Researcher: The target is the pilus assembly protein PilZ from Corallococcus, with this sequence: MSEQNENQDTRTGEDRRDSPRVPMRLKVRRQGEESYLDRAGDLSLGGVGWVGEALEAGQVVEVRFALPSPLDEVQVQGEVLPPKPGMTGPVVRVRFLDLPVEVELGIARHLEAQVKDEPRSAS
The starting design is a nanobody, numbered straight along the chain as shown: QVQLVESGGGLVQPGGSLRLSCAASGFSISSSGMSWVRQAPGEGFEWVSSIWSDGQAFDGDSAKGRFTTSRDDAKNTLYLQMSNLQPEDTGVYYCATLEFSDDGVPLDSWGQGTQVTVSS

Here is the predicted structure of the unmutated complex.
């Protein structure tokens, strides 16, 4: 008889699902629009966010931002997420769609470099 | 401990002007983008404007041509100069930043806001 499932408690300790977020200047537009708008936002492995006028959840957007050489400015697509319960205000959150592997790695390197460049902590 | 404190609101007649301030502590605004948002009574939040660390401003539709966002990095303070105010500009004005966080800009990182009332 099959045992039980792996009833291993995977929620112990290190089950954090967030990546670091770093400030990022973004250029954004709805899919199909001609012009980009500049926004002050943030970047994580899974997406971007910014303060701006609300967009409908599910809306596909195009986002540009700069990564360190050799990628420089990249353009990716994302999907607008619904507001999280308990969060208010004109914050737009976007998850990336079909992120190319080289861009994903470039984001990861950028995030890691930002964390590593904060060495003032003596402890 | 990021803290943002808004001030400068008040009662003004249509067509009037106000200058709002946002004093930041616990981080330096010199490395961050900053935003103004507002909330009218019984309504959701509306983005007013943002300013990037290099001083470049981005205005929402309601602010274009009437409001100017600026920063004073030495005083760690963000400003919103409002002109030609109209009754629909009435509301509580908050400043905000995007900070490193698990969920973006949490509501607790905003100040209490400053009330602007435009009444004929």
């Amino acid at each position: 008889m099959s045992e039980q499932n792996e009833n291993q408690d995977t929620r112990t300790g290190e089950d954090r699902r967030d990546s670091p977020r770093v400030p990022m200047r973004l250029k954004v537009r709805r899919q199909g629009e001609e012009s980009y708008l500049d926004r002050a936002g943030d970047l994580s492995l899974g997406g971007v966010g910014w303060v701006g006028e609300a967009l409908e959840a599910g809306q596909v957007v195009e986002v540009r931002f700069a990564l360190p050489s050799p990628l420089d400015e990249v353009q990716v697509q994302g999907e607008v997420l619904p507001p999280k319960p308990g969060m208010t205000g004109p914050v737009v959150r976007v998850r990336f769609l079909d992120l190319p592997v080289e861009v994903e790695l470039g984001i990861a390197r950028h995030l890691e470099a930002q964390v590593k460049d904060e060495p003032r902590s003596a402890s | 401990q990021v803290q943002l404190v808004e001030s400068g609101g008040g009662l003004v007649q249509p067509g009037g002007s106000l200058r709002l301030s946002c004093a930041a502590s616990g981080f330096s605004i010199s490395s961050s983008g900053m935003s103004w948002v507002r909330q009218a009574p019984g309504e959701g939040f509306e983005w007013v404007s943002s300013i990037w660390s290099d001083g470049q401003a981005f205005d929402g539709d309601s602010a274009k041509g009437r409001f100017t966002t600026s920063r004073d990095d030495a005083k760690n303070t963000l400003y919103l100069q409002m002109s030609n105010l109209q009754p629909e500009d009435t509301g509580v004005y908050y400043c905000a930043t995007l900070e490193f966080s698990d969920d973006g800009v949490p509501l607790d990182s905003w100040g209490q806001g400053t009330q602007v009332t435009v009444s004929s």
Every effect discussed here, like every structure, is inferred from a structure prediction model's own scoring of the interface; nothing is measured.
The starting design is the first template, meaning the best design so far. Step one combines two substitutions, F58→P in CDR2 and V105→F in CDR3. In the template, F58 lies against the target's D38 and R39, while V105 only grazes the target's V91. Where does the variant stand relative to the template in terms of binding?

Modeller: Behind it, by prediction, so the template stays. The model finds no trustworthy placement for the variant, so new contacts can't be read. One plausible factor is proline's rigidity, which may disturb the CDR2 backbone, but the two substitutions can't be separated.

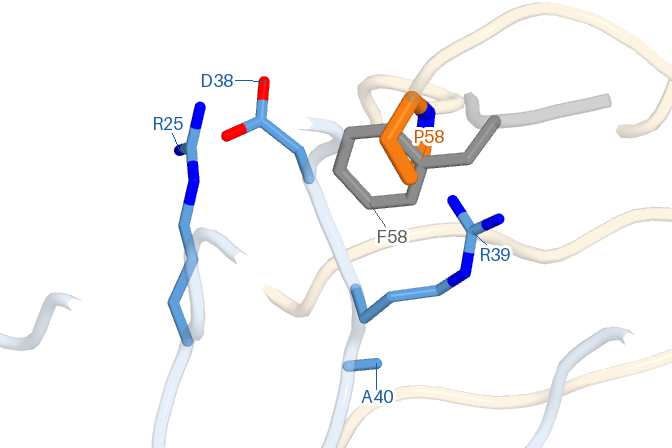
Binder F58→P beside target residues R25, D38, R39 and A40, with the old side chain gray, the new one orange and the target blue. Only one of the repeated predictions is pictured each time, with dashes for its possible hydrogen bonds; a bond that most other predictions lack is treated as absent in the text.

Researcher: Next come L98→N and D103→I, both in CDR3. L98 sits against the target's G41, W50 and V51, and D103 forms a salt bridge with the target's K84. What's the effect on binding?

Modeller: Negative, as predicted, and the template is unchanged. Again the placement is too uncertain to list new contacts. The chemistry offers a likely reason: asparagine puts a polar group where leucine met a largely nonpolar patch, and isoleucine has no charge to offer K84.

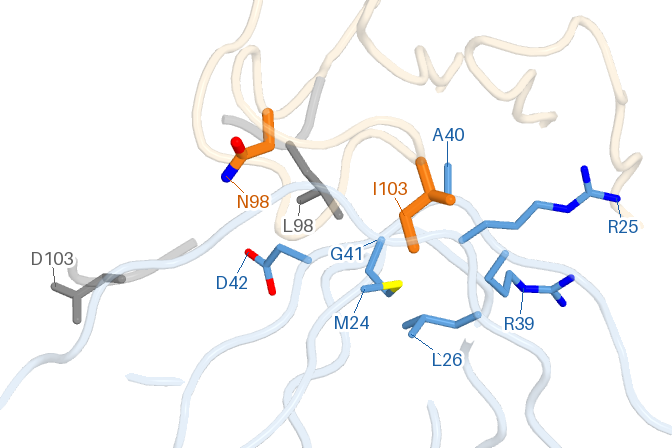
Binder substitutions L98→N and D103→I, near target residues M24, R25, L26, R39, A40, G41 and D42.

Researcher: Step three has D54→T and F58→V in CDR2, with S101→A in CDR3. D54 lightly touches the target's R25, F58 lies against D38 and R39, and S101 brushes R21. Is the variant expected to bind more or less avidly than the template?

Modeller: Less avidly, so the template holds. No reliable pose emerges here either. Losing the acid at 54, close to the target's R25, may contribute, but with three substitutions at once the blame can't be assigned, least of all to F58→V alone.

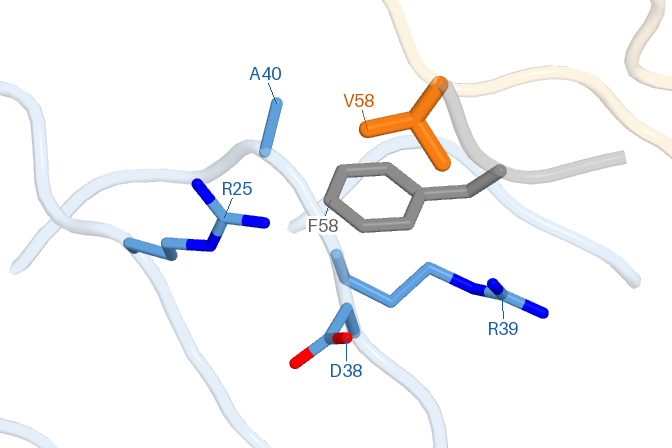
Binder F58→V beside target residues R25, D38, R39 and A40.

Researcher: Now W52→F in CDR2 and D102→W in CDR3. W52 rests on the target's M24, R25 and A40. D102 lies against the target's D18, another acid. Where does this variant stand?

Modeller: Ahead of the template, by prediction, so it becomes the new template with F52 and W102. The pose shifts. F52 keeps R25 and A40 but drops M24, while W102 settles against the target's R21, V48 and R93. A likely gain is that two negative charges, D102 and the target's D18, no longer crowd each other. The share owed to F52 is unknown.

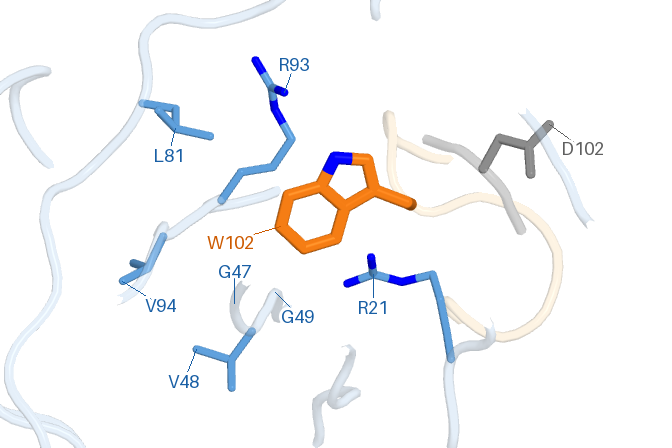
Binder D102→W, near target residues R21, G47, V48, G49, L81, R93 and V94.

Researcher: On that template, step five makes G26→R in CDR1 and G104→S in CDR3. G26 grazes the target's S121 and A122; G104 grazes M87 and V91. What's the effect?

Modeller: Negative, the model suggests, and the template stays. R26 finds no lasting partner and S104 keeps only a light touch on M87. The pose moves: W102 gains V51 and V91, but S35 loses V51, F45 loses G89 and L98 loses W50. Those losses at the centre probably outweigh what W102 picks up.

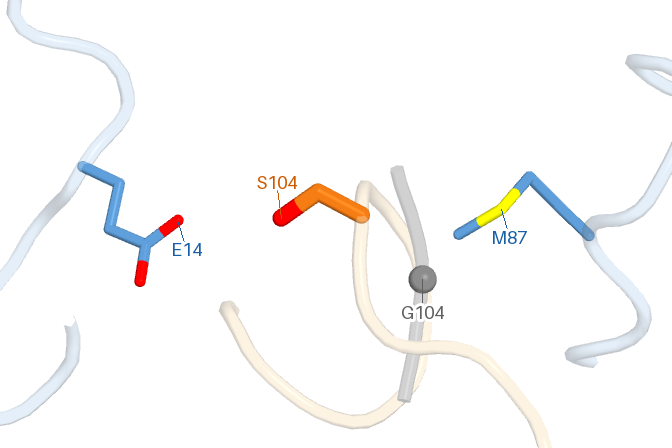
Binder G104→S, near target residues E14 and M87.

Researcher: Step six pairs F58→W in CDR2 with L107→Q in CDR3. F58 now lies against the target's D38, and L107 has no lasting contact. Would this bind more or less avidly?

Modeller: Less avidly, by prediction, so the template is kept. The variant's placement is too unsure to describe its contacts. Tryptophan is larger than phenylalanine and may crowd the site, though L107→Q could matter too.

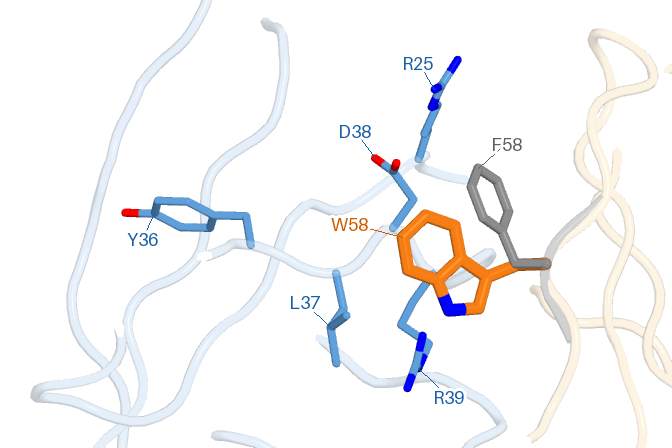
Binder F58→W, near target residues R25, Y36, L37, D38 and R39.

Researcher: Then F27→Q in CDR1 and D103→H in CDR3. F27 lightly meets the target's S121 and S123, and D103 holds its salt bridge with K84. Where does the variant stand?

Modeller: Behind the template, as modelled, and nothing is carried forward. Q27 has no lasting contact, and H103 merely skims K84 and M87. In the shifted pose the backbones of V105 and the target's T88 share a hydrogen bond, but S35 loses V51, and L98 loses G41 and W50. Histidine is a poor substitute for an acid facing a lysine, which probably counts against it.

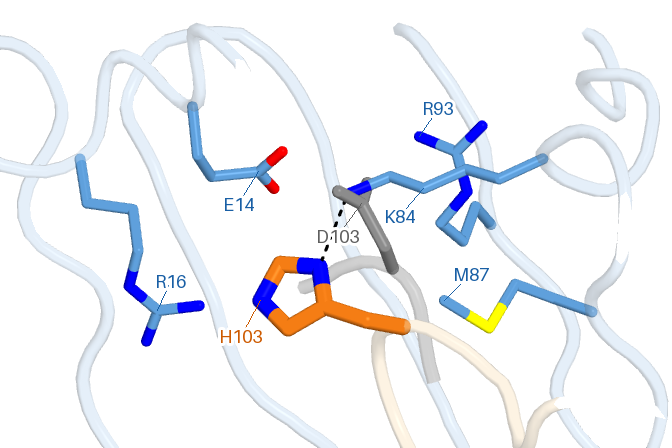
Binder D103→H, near target residues E14, R16, K84, M87 and R93.

Researcher: Step eight has Q56→E and F58→V in CDR2, plus E99→S in CDR3. Q56 hydrogen-bonds to the target's R25, F58 lies against D38, and E99 grazes P23. The effect?

Modeller: Positive, by prediction, and all three substitutions enter the template. E56 forms a salt bridge with R25, despite sitting near the target's like-charged D38. V58 touches D38 only lightly, S99 touches nothing for long, and the pose shifts. Replacing a neutral partner for R25 with a charged one is the likeliest help, though the three aren't separated. V58 also appeared in the losing step three, so its effect may depend on its company.

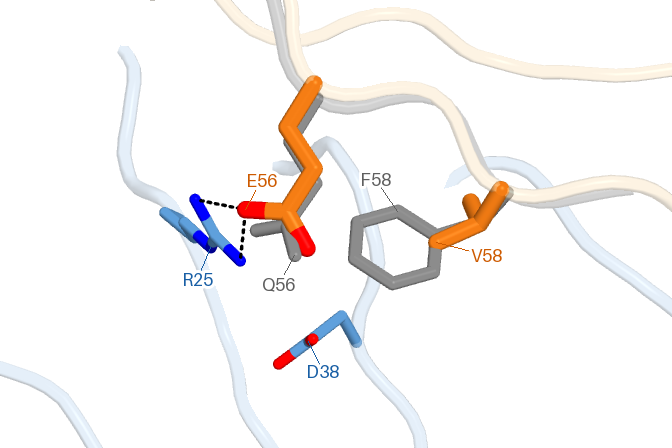
Binder substitutions Q56→E and F58→V beside target residues R25 and D38.

Researcher: Step nine makes S32→Y in CDR1 and W102→D in CDR3, which restores the original residue at 102. S32 grazes the target's P23, and W102 has lost its steady contacts since the last shift. More or less avidly?

Modeller: Far more avidly, the model predicts, so Y32 and D102 join the template. Y32 now lies against P23. D102 lightly touches the target's R16 and R21, rather than facing D18 as it did at the start. An aromatic ring against proline and an acid near two arginines are both favourable chemistry, but their shares can't be told apart.

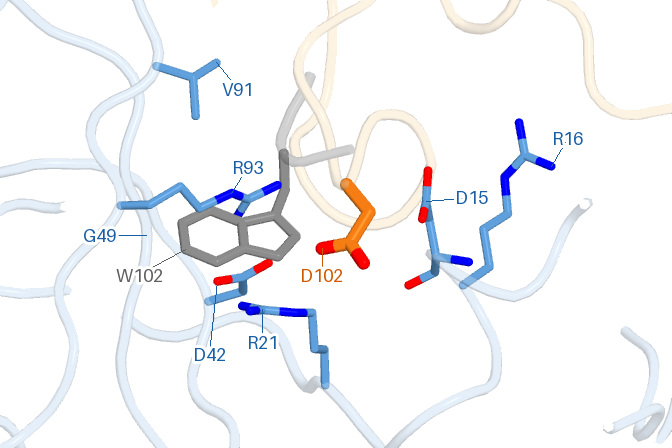
Binder W102→D, near target residues D15, R16, R21, D42, G49, V91 and R93.

Researcher: Next, S50→M in CDR2 and G104→Y in CDR3. S50 lightly touches the target's A40 and V51; G104 skims R93. Where does this one stand?

Modeller: Far behind the template, by prediction, so the template stays. No dependable pose is found. Both substitutions put a large side chain where a small residue sat close to the target, so crowding is a reasonable suspicion.

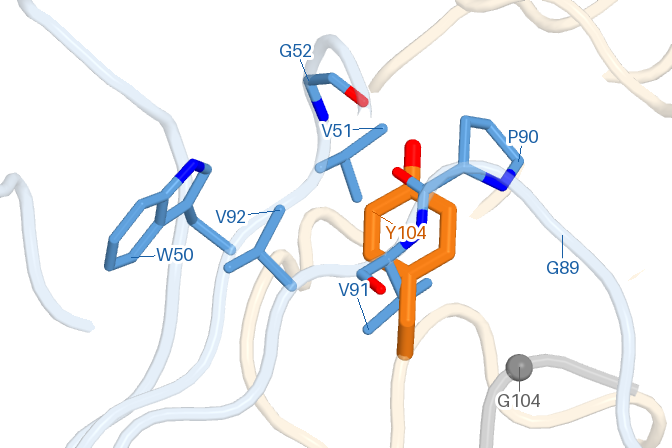
Binder G104→Y, near target residues W50, V51, G52, G89, P90, V91 and V92.

Researcher: Step eleven takes Y32→S in CDR1, with L98→I in CDR3. Y32 lies against P23, and L98 now reaches the target's G41, D42, G49, W50, V51 and V91. The effect?

Modeller: Negative, and strongly so in the prediction; the template is untouched. S32 only brushes P23, and I98 keeps G41, D42, W50 and V51 but loses G49 and V91. Both changes give up contact, most plainly the aromatic ring against P23, yet neither is tested alone.

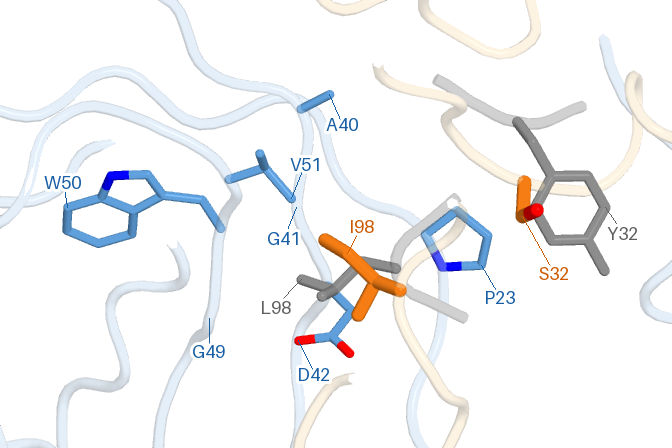
Binder substitutions Y32→S and L98→I, near target residues P23, A40, G41, D42, G49, W50 and V51.

Researcher: Then S35→V in CDR1 and F52→D in CDR2. S35 lies against V51, and F52 covers the target's R25, D38, R39 and A40. More or less avidly?

Modeller: Far less avidly, as predicted, so the template remains. The new contacts can't be trusted enough to name. Aspartate gives up the aromatic surface at 52 and brings a negative charge towards the target's D38, a likely penalty, though S35→V may add its own.

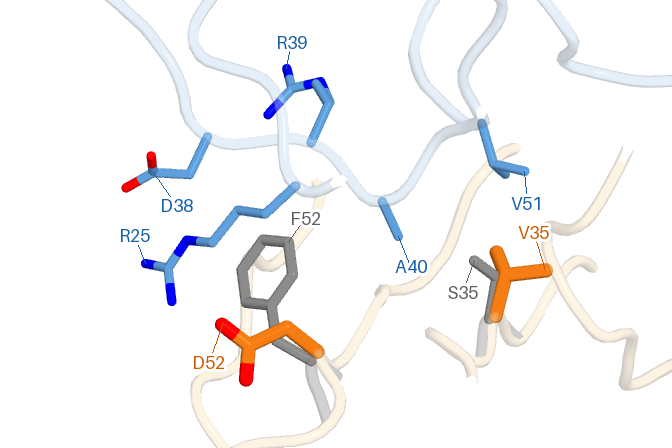
Binder substitutions S35→V and F52→D, near target residues R25, D38, R39, A40 and V51.

Researcher: Step thirteen keeps position 52 nonpolar with F52→I, alongside F100→L and S109→A in CDR3. F52 has the contacts just described; F100 and S109 have none that last. Where does it stand?

Modeller: Far behind the template, in the model's estimate, and it is dropped. I52 rests on M24, R25 and A40, losing D38 and R39. The pose shifts: V58 gains R39, S99 hydrogen-bonds to D42, and D103's backbone hydrogen-bonds to K84. Against that, Y32 leaves P23 and L98 leaves D42. Isoleucine has no aromatic ring, which may be part of the cost.

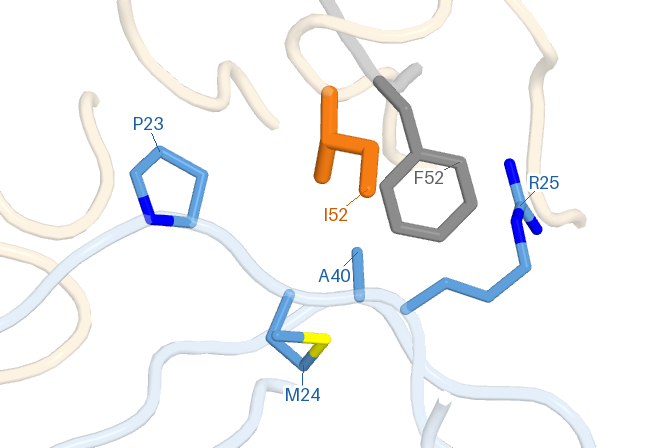
Binder F52→I, near target residues P23, M24, R25 and A40.

Researcher: Now G33→I in CDR1 and S99→K in CDR3. G33 grazes the target's A40, and S99 grazes P23. The effect?

Modeller: Negative, by a wide margin in the prediction, so the template stands. I33 lies against P23 and K99 touches nothing for long. F100 gains V22 and P23, and L107 gains V51, but Y32 loses P23, S35 loses V51 and F52 loses D38. The bulk added at 33 may be displacing Y32 from the proline.

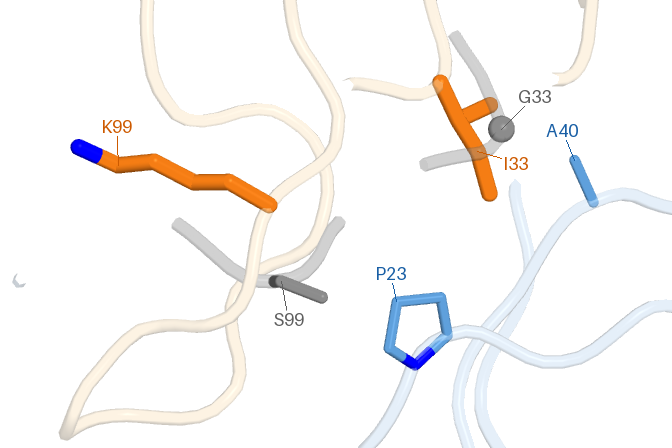
Binder substitutions G33→I and S99→K, near target residues P23 and A40.

Researcher: Step fifteen has F52→L in CDR2, with S99→H and D103→Y in CDR3. F52 covers R25, D38, R39 and A40, S99 skims P23, and D103 pairs with K84. More or less avidly?

Modeller: Far less avidly, by prediction; the template is kept. L52 holds R25, R39 and A40 but not D38. H99 has no lasting contact, and Y103 only brushes the target's R11. W110 gains G89 as the pose shifts. Losing the salt bridge to K84 is a likely cost, as is losing the ring at 52.

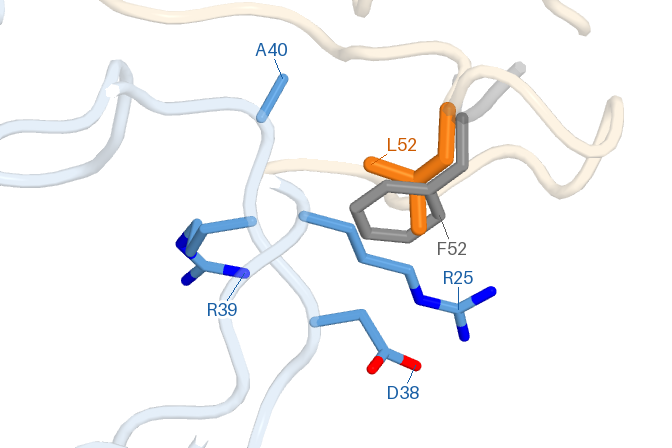
Binder F52→L beside target residues R25, D38, R39 and A40.

Researcher: Next, E56→I in CDR2, with G104→L and S109→D in CDR3. E56 has its salt bridge with R25, G104 skims R93, and S109 touches nothing steadily. Where does it stand?

Modeller: Behind the template, by prediction, so nothing changes. I56 only grazes R25, L104 lies against the target's G89 and V91, and D109 stays without contact. L104's added nonpolar contact evidently doesn't rescue the set; the lost charge pairing with R25 is the likeliest reason.

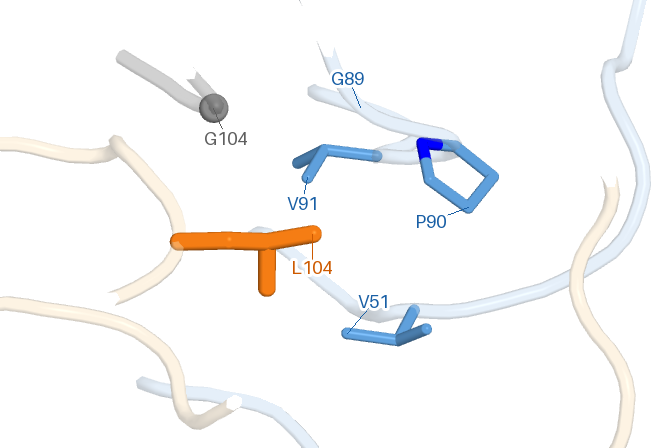
Binder G104→L, near target residues V51, G89, P90 and V91.

Researcher: Step seventeen is S50→T in CDR2 and F100→Y in CDR3. S50 lightly touches A40 and V51, and F100 has no steady contact. The effect?

Modeller: Negative, and heavily so in the prediction; the template stays. Yet T50 lies against A40, and Y100 meets the target's R21, V22, P23 and E118. The contacts increase, so they don't explain the result.

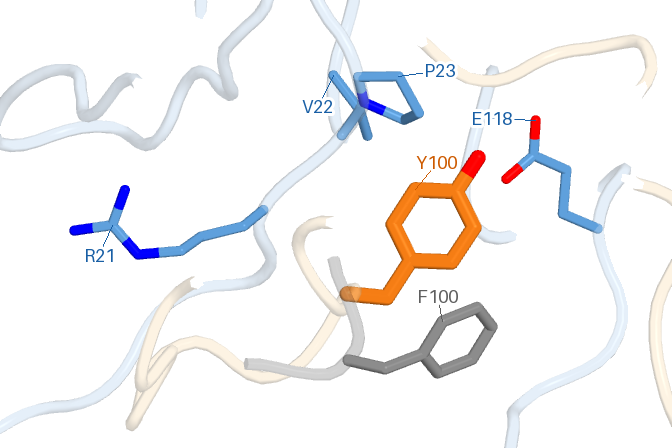
Binder F100→Y, near target residues R21, V22, P23 and E118.

Researcher: And F52→D again, this time with P106→Y in CDR3? F52 covers R25, D38, R39 and A40, while P106 has no lasting contact. More or less avidly?

Modeller: Far less avidly, as modelled, so the template is kept. D52 finds no steady contact, and Y106 only skims M87 and V91. F100 gains P23 and D42, and V105's backbone hydrogen-bonds to D42. But Y32 loses P23, S35 loses V51, and D54 loses a salt bridge with R25. Swapping an aromatic for an acid at 52 probably drives much of this, as it fails in both pairings.

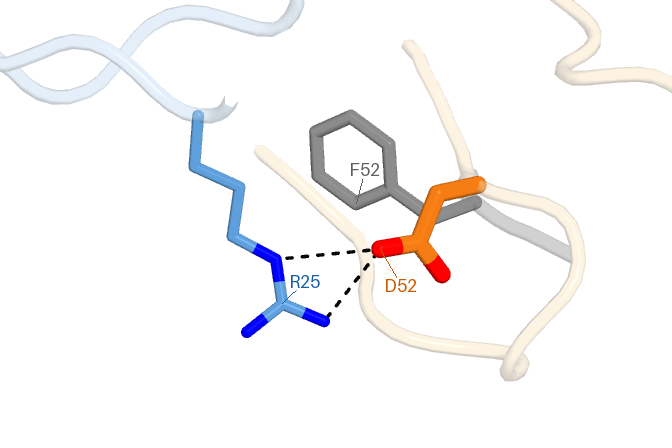
Binder F52→D beside target residue R25.

Researcher: Which design is the overall best, then?

Modeller: The one from step nine, predicted to be far better than the start. It differs by S32→Y, W52→F, Q56→E, F58→V and E99→S: QVQLVESGGGLVQPGGSLRLSCAASGFSISSYGMSWVRQAPGEGFEWVSSIFSDGEAVDGDSAKGRFTTSRDDAKNTLYLQMSNLQPEDTGVYYCATLSFSDDGVPLDSWGQGTQVTVSS

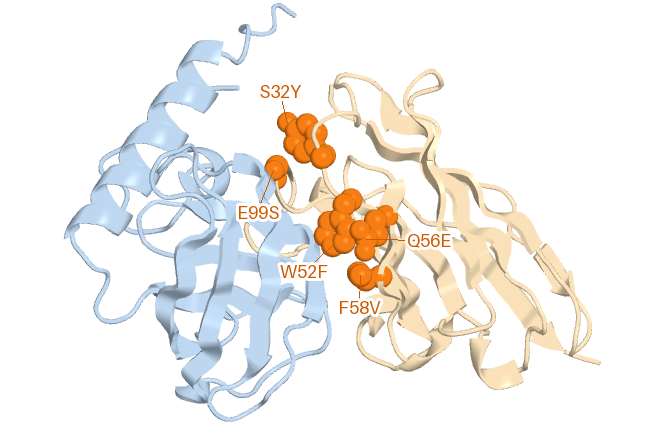
The whole complex, target pale blue and binder pale orange, with the side chains that differ from the start as orange spheres.

Researcher: So what does this target want from a binder?

Modeller: The predictions favor a nonpolar core flanked by acids. At the core, L98 fills the patch around the target's G41, W50 and V51; asparagine and isoleucine both sit in losing sets. F52 covers R25 to A40, and isoleucine, leucine and aspartate there all come with large predicted losses. Y32 adds an aromatic ring against P23. Framework residues V37, F45 and W47 line the target's P90, but no step tests them.

Around that core, the target's basic residues call for acids. E56 and D54 pair with R25, and D103 pairs with K84; isoleucine, histidine and tyrosine at 103 all lose. Placement matters as much as charge: D102 looks better near R16 and R21 than facing D18.

As for what to avoid, added bulk at G33, S50 or G104 appears only in losing sets. At 58, proline and tryptophan lose, while valine appears in both a losing and a winning set, so it is tolerated rather than proven. Most of these substitutions came in groups, so each lesson is a lean, best checked one substitution at a time.